The binder in this study covers a surface of β-strands and adjoining loops on a MORN repeat-containing protein from an unclassified Marseillevirus, where charged side chains mingle with aromatic and aliphatic ones. The structures are computed, and every effect on binding comes from a calculation on the interface rather than from an experiment.

The target sequence is: METFLEPREWSALYLVVEQRLVERKETERWEETLNGKRVAVEETGTFSYLLGTNTRHGPFKIVEKRKHMELESFGTFFNGKLEGEFSQKKYLVSDTEGRSMCPLETMSVYKKGRRETFLLK

The binder, a nanobody, starts as: QVQLVESGGGLVQAGGSLRLSCAASGRTLDDYLIGWFRQAPGKEREIVGAIRWSSGSTYYADSVRGRVTISRDYAQNTVYLQMNSLKPEDTAVYYCAAGGFPPLLISDLEAQADYWGQGTQVTVSS

Folding the sequences together gives this model.
Amino acid sequence: METFLEPREWSALYLVVEQRLVERKETERWEETLNGKRVAVEETGTFSYLLGTNTRHGPFKIVEKRKHMELESFGTFFNGKLEGEFSQKKYLVSDTEGRSMCPLETMSVYKKGRRETFLLK
Amino acid sequence: QVQLVESGGGLVQAGGSLRLSCAASGRTLDDYLIGWFRQAPGKEREIVGAIRWSSGSTYYADSVRGRVTISRDYAQNTVYLQMNSLKPEDTAVYYCAAGGFPPLLISDLEAQADYWGQGTQVTVSS
Repeated sequence: METFLEPREWSALYLVVEQRLVERKETERWEETLNGKRVAVEETGTFSYLLGTNTRHGPFKIVEKRKHMELESFGTFFNGKLEGEFSQKKYLVSDTEGRSMCPLETMSVYKKGRRETFLLK
Repeated sequence: QVQLVESGGGLVQAGGSLRLSCAASGRTLDDYLIGWFRQAPGKEREIVGAIRWSSGSTYYADSVRGRVTISRDYAQNTVYLQMNSLKPEDTAVYYCAAGGFPPLLISDLEAQADYWGQGTQVTVSS
């Protein structure tokens, strides 16, 4: 038996909270021109958006792939601007051994889209 | 806090070449993705290409691939758009824009750009 505001409305409230943020995965490909050579780049971003808008809000991850390097970036948007910790992991990639086990890691802190100057190794 | 000023537009015959400049002042571009956009009369503004200031990596829209080159000059804090084999359909107002760090998807630059130039007119005659 259903009650007025009990499990169904709690579930609807819970679903509305989940639907407040919508996750989108987007992939772009381009070529760099470095020292006269063209190098393929593939970048895949998984971003959180406020439902019903194009405003990024919440966590995101970006994976950028190059021939000899992969870069993973993690951070959070608050109303379209970077906020809080932004970290990156850089992996070397070889044709024979694949992605390195031990990435070079950096971290920055952002406030209202501006980077506070802290880089951790 | 960054001001962008385009220059180098003008009238050019089809098949010709033109180089546009986007000079930045205020602060360095070391954190920015710099894009070139254009808007023809009656059309939506579209990306032409972009350059990541720190790495120098570039992107070109399919409509101009092979005909344009984007470059940067660290000393002059300037980004260039070299356009070759110009066609009448390249007639537009060209804008440069700078979007913030971290690197976003290139498709996001228009919506996320913090700074825009005033635009420079390019007219390609038959």

Residues are numbered sequentially along each chain, not by an antibody scheme. Every mutation is in the binder, and each mutant is compared with the parent sequence, the best design up to that point.

What happens when serine 57, in CDR2, is changed to histidine? The mutation is predicted to be deleterious. Ser57 lies against the target's Glu32 and hydrogen-bonds to it. The ring may be too bulky here, but the mutant cannot be placed reliably, so its contacts are unknown.

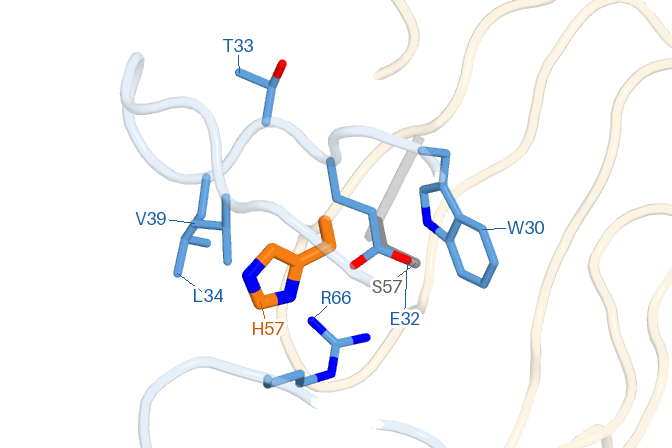
Serine 57 to histidine near the target's Trp30, Glu32 and Leu34, with the old side chain gray, the new one orange and target residues blue. Only one of the repeated predictions is pictured each time, with dashes for its possible hydrogen bonds; some don't hold up in repeat predictions, and the text doesn't count them.

What about serine 57 to leucine, together with leucine 105 to histidine in CDR3? By the model, this mutant is far less likely to bind. Leucine cannot make the serine's hydrogen bond, and the original Leu105 rested against the target's Glu28 and Glu43. No dependable arrangement emerges, and the blame cannot be divided.

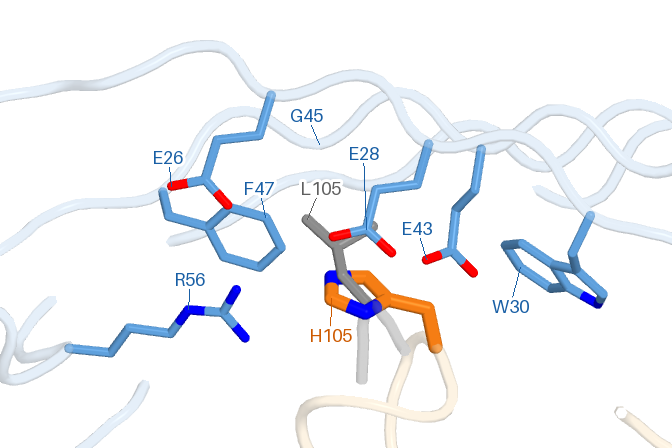
Leucine 105 to histidine near the target's Glu26, Glu28, Trp30 and Glu43.

How does serine 57 to aspartate fare? It is predicted to be strongly deleterious. A carboxylate replaces the hydroxyl that bonded to the target's Glu32, so repulsion is plausible, although the mutant's position on the target is again uncertain.

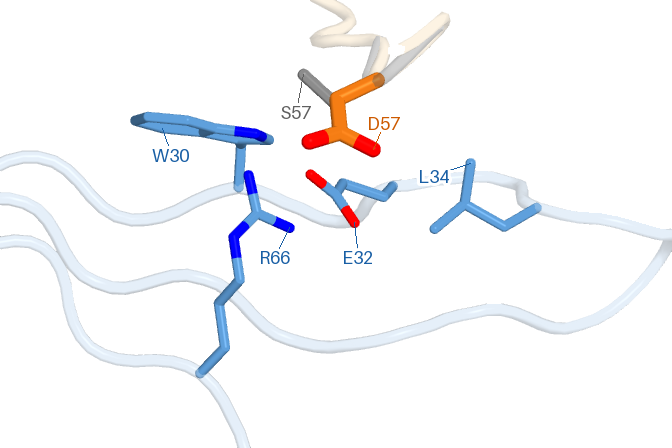
Serine 57 to aspartate, laid onto the parent's pose, near the target's Glu32 and Arg66.

Does glycine 56 to asparagine, also in CDR2, matter? The predicted effect is about neutral, and the parent stays. Gly56 grazes the target's Thr33 and Leu34, and Asn56 only Thr33. The binder's Arg52 gains contact with the target's Trp30 and a salt bridge to Glu43, perhaps offsetting the loss of Ser57's hydrogen bond.

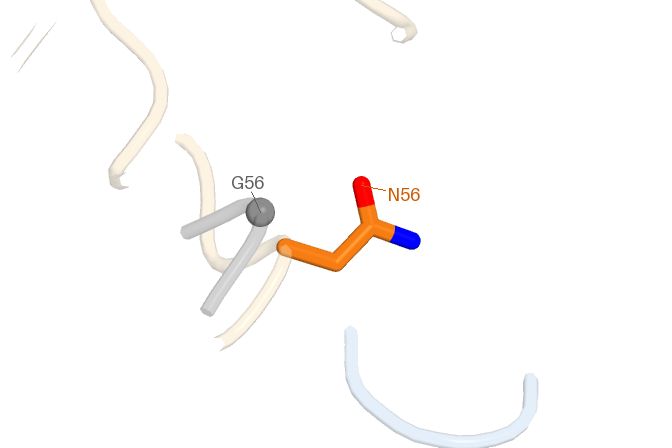
Glycine 56 to asparagine, with no target residue close enough to be drawn.

What does leucine 105 to arginine do? The model finds this mutant more likely to bind, and it becomes the parent sequence. Leucine offered only a nonpolar surface to the target's Glu28 and Glu43. Arginine forms salt bridges with both and with Glu26, and hydrogen-bonds to the backbone of Glu26 and Glu43. Matching this acidic cluster apparently outweighs the nearby positive charge of the target's Arg56 and the loss of backbone hydrogen bonds from the binder's Ile106 and Ser107 to Glu28.

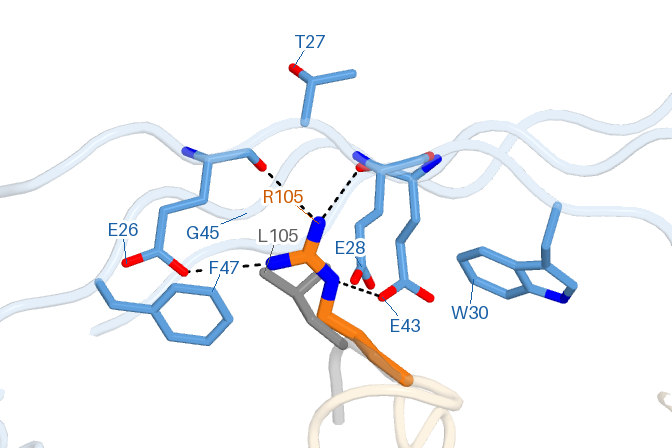
Leucine 105 to arginine among the target's Glu26, Glu28 and Glu43.

What follows from proline 103 to threonine, in CDR3? The mutation is predicted to be beneficial and is carried forward. Proline sat against the target's Leu71 and Ser73, whereas threonine only brushes these and their neighbours, including Ile62 and Gln88. The binder's Gln1 gains a hydrogen bond to the target's Arg114. The local contacts do not explain the gain, though removing the ring may let the loop settle differently.

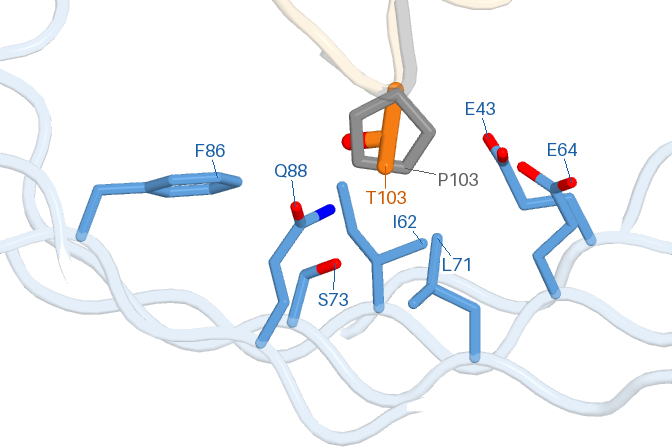
Proline 103 to threonine near the target's Ile62, Leu71, Ser73 and Gln88.

In CDR1, what is the effect of aspartate 31 to phenylalanine? Binding becomes less likely, by the model. Asp31 forms a salt bridge with the target's Arg115, while phenylalanine lies against Arg115 and Phe118 without supplying a countercharge. Other contacts go too, including the binder's Phe101 with the target's Phe77 and the binder's Asp114 with the target's Lys81. The charge pair may help hold this edge of the interface in place.

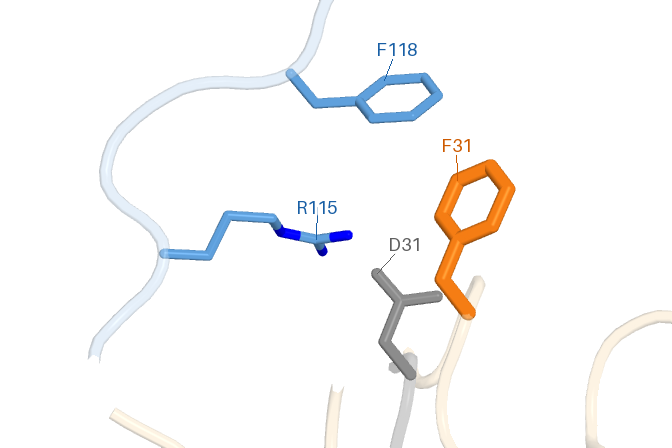
Aspartate 31 to phenylalanine beside the target's Arg115 and Phe118.

How does isoleucine 106 to proline, in CDR3, compare? It is predicted to be beneficial, giving a new parent sequence. Both side chains rest on the target's Trp30. The binder's Thr103 now meets the target's Leu71, although Arg105 gives up its salt bridge to Glu26 and Gln1 its hydrogen bond. Proline stacks well on aromatic rings and restricts the backbone, so it may steady the loop over the tryptophan.

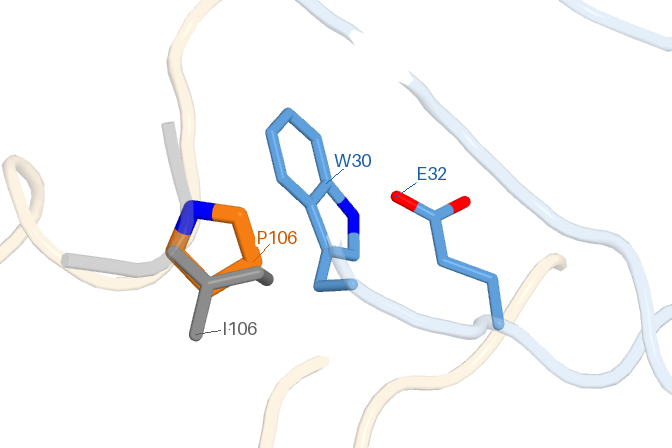
Isoleucine 106 to proline near the target's Trp30 and Glu32.

What if serine 55 goes to aspartate in CDR2 while threonine 103 goes to glycine? The pair makes binding more likely in the model, and both mutations are kept. Asp55 presses against the target's Leu34, which serine only skimmed, while Gly103 gives up threonine's close contact with Leu71. The binder's Pro102 trades contact with the target's Phe86 for a backbone hydrogen bond to Gln88, and the binder's Asp30 loses a salt bridge to Arg115. Glycine may give the loop room to make the new bond, but neither mutation can be credited alone.

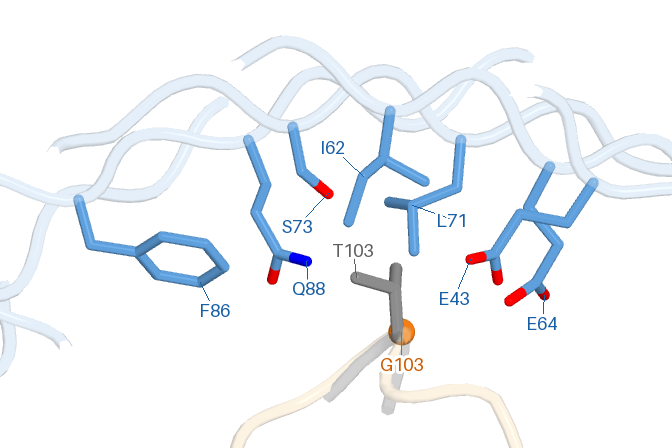
Threonine 103 to glycine near the target's Leu71, Phe86 and Gln88.

What comes of serine 57 to arginine combined with glycine 103 to arginine? The combination is predicted to be severely deleterious. Arg57 forms a salt bridge with the target's Glu32 but approaches the like-charged Arg66, and the binder's Arg52 loses its own bridge to Glu32. Arg103 reaches the target's Glu43 and Ile62, while Pro102's bond to Gln88 and Phe101's contact with the target's Tyr110 disappear. The new charge pairs seem to displace existing interactions, though each mutation's share is unknown.

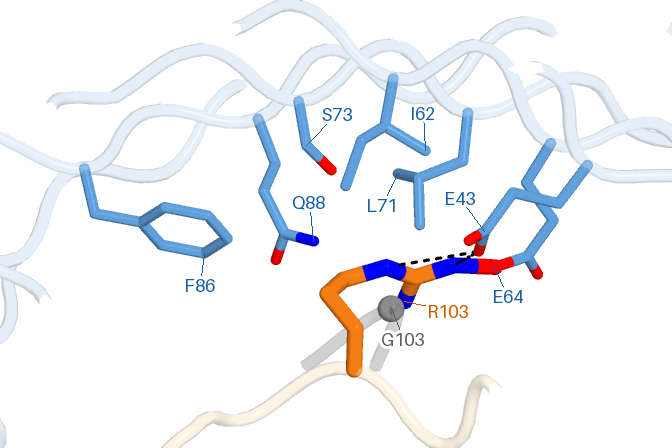
Glycine 103 to arginine near the target's Glu43, Ile62 and Gln88.

What is the result of tyrosine 59 to lysine, in CDR2? This mutant is less likely to bind, by the model. Either residue lies against the target's Trp30, and the binder's Asp30 even regains its salt bridge to Arg115. A flexible, charged chain is probably a poorer partner for tryptophan than a flat aromatic ring.

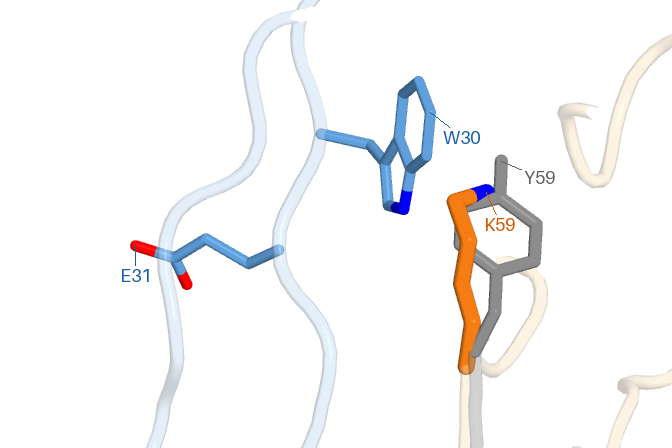
Tyrosine 59 to lysine beside the target's Trp30 and Glu31.

And tyrosine 59 to glutamine, paired with arginine 105 to asparagine? Together they are predicted to be highly deleterious. Gln59 still touches the target's Trp30, but without a ring. Asn105 also touches Trp30 and hydrogen-bonds to Glu28, yet lacks arginine's salt bridges to Glu28 and Glu43 and its bonds to the target's backbone. Both losses could contribute, in line with the single mutations at these positions.

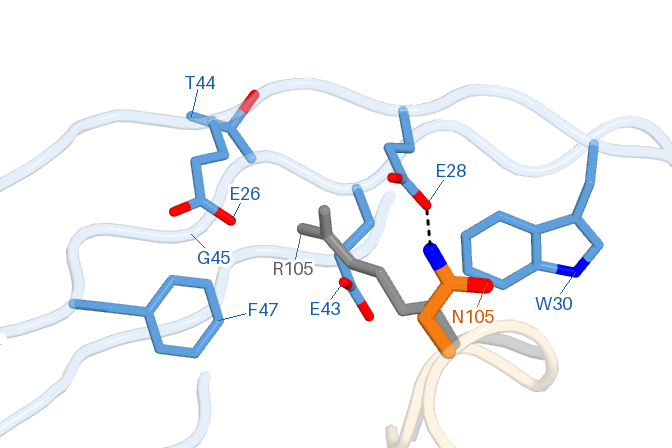
Arginine 105 to asparagine near the target's Glu28, Trp30 and Glu43.

How does the current parent respond to serine 57 to aspartate along with serine 107 to asparagine in CDR3? The model rates the mutant less likely to bind. Asn107 keeps serine's hydrogen bond to the target's Glu28. Asp57 forms a salt bridge with the target's Arg66 but sits close to the like-charged Glu32, which loses its bridge to the binder's Arg52. Aspartate is the likelier cause, given its earlier result alone. With opposite target charges flanking position 57, a small neutral residue seems to fit best.

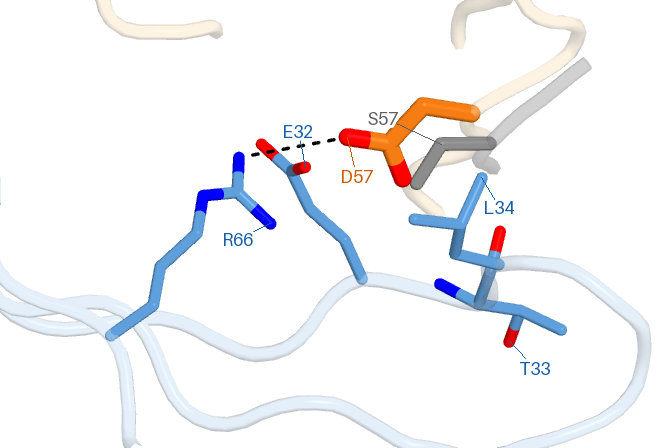
Serine 57 to aspartate near the target's Glu32, Leu34 and Arg66.

What does glycine 103 to lysine do by itself? The prediction is that it is deleterious. Where glycine makes only glancing contact, lysine forms salt bridges with the target's Glu43 and Glu64 and lies along Ile62 and Leu71. As in the mutant with Arg103, however, Pro102 loses its bond to Gln88 and Phe101 leaves Tyr110. A long side chain here probably pushes the neighbouring stretch of CDR3 out of position.

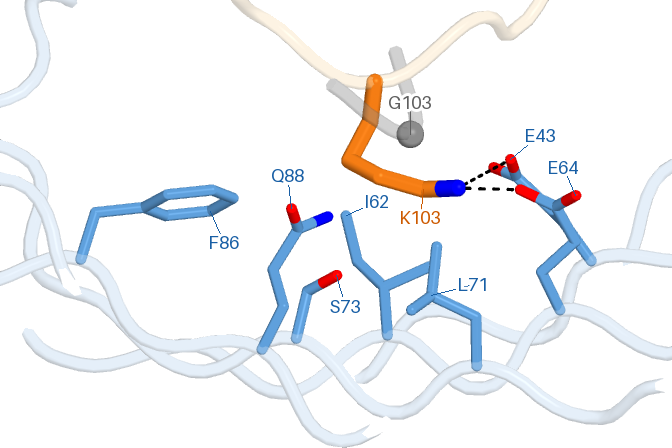
Glycine 103 to lysine near the target's Glu43, Ile62, Glu64 and Leu71.

What about tyrosine 115 to phenylalanine, at the end of CDR3? It is predicted to be roughly neutral and is not kept. Tyrosine just reaches the target's Arg114. Phenylalanine lies more closely against it, and the binder's Asp114 gains a salt bridge to that arginine, without a clear net benefit.

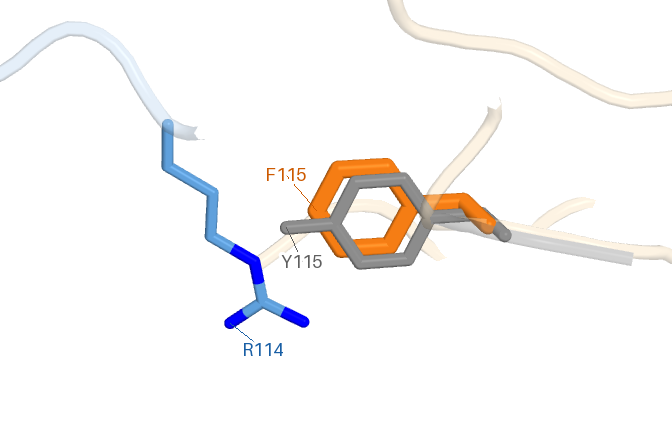
Tyrosine 115 to phenylalanine beside the target's Arg114.

How does tyrosine 115 to leucine behave? By the model, binding is about as likely as before, so the parent stands. Leucine has no lasting contact with the target, and the binder's Phe101 and Asp114 lose their contacts with Phe77 and Lys81. Position 115 appears peripheral, and those two losses are evidently tolerable here.

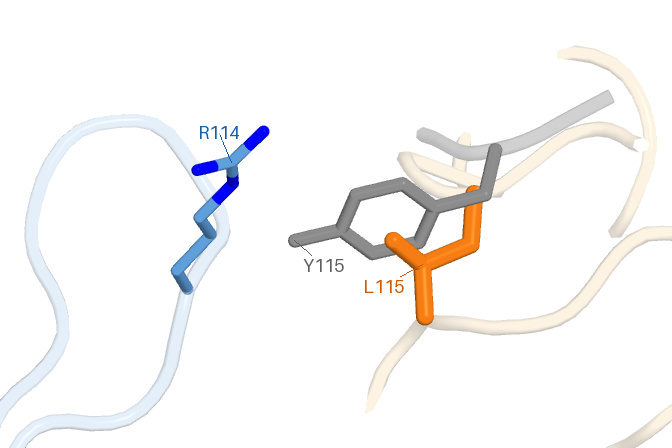
Tyrosine 115 to leucine near the target's Arg114.

The best design overall carries serine 55 to aspartate, proline 103 to glycine, leucine 105 to arginine and isoleucine 106 to proline. Its interface is modelled with confidence, and it is predicted to be far more likely to bind than the starting nanobody.

Its sequence is: QVQLVESGGGLVQAGGSLRLSCAASGRTLDDYLIGWFRQAPGKEREIVGAIRWSDGSTYYADSVRGRVTISRDYAQNTVYLQMNSLKPEDTAVYYCAAGGFPGLRPSDLEAQADYWGQGTQVTVSS

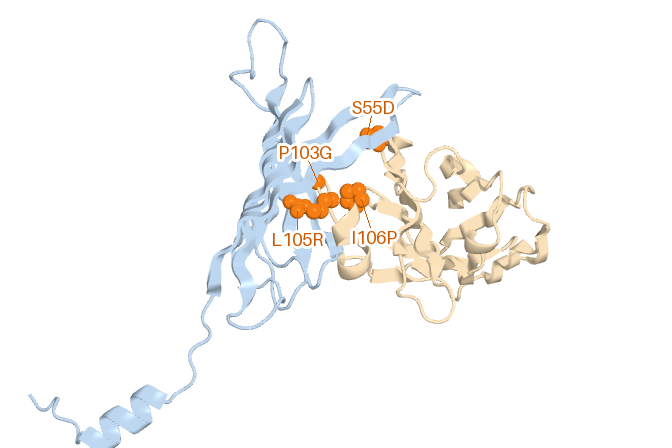
The final complex, with the target pale blue, the binder pale orange and side chains that differ from the start as orange spheres.

For this target, the predictions favor arginine at binder position 105, reaching the target's Glu28 and Glu43, with tyrosine at 59 and proline at 106 against its Trp30. They favor serine at 57 beside the target's Glu32, aspartate at 31 opposite its Arg115, and glycine at 103, a choice supported only in company with aspartate at 55. In the final model, the binder's Phe101 also covers the target's hydrophobic patch of Ile62, Phe77, Leu82, Phe86 and Tyr110, and the binder's Arg52 and Asp108 pair with the target's Glu32 and Arg56, though none of the three was mutated. Binder positions 56 and 115 look tolerant. The predictions argue against bulk or charge at 57, long basic side chains at 103, and giving up the charge at 31 or the ring at 59. A new salt bridge appears worthwhile only where the loop can accommodate it.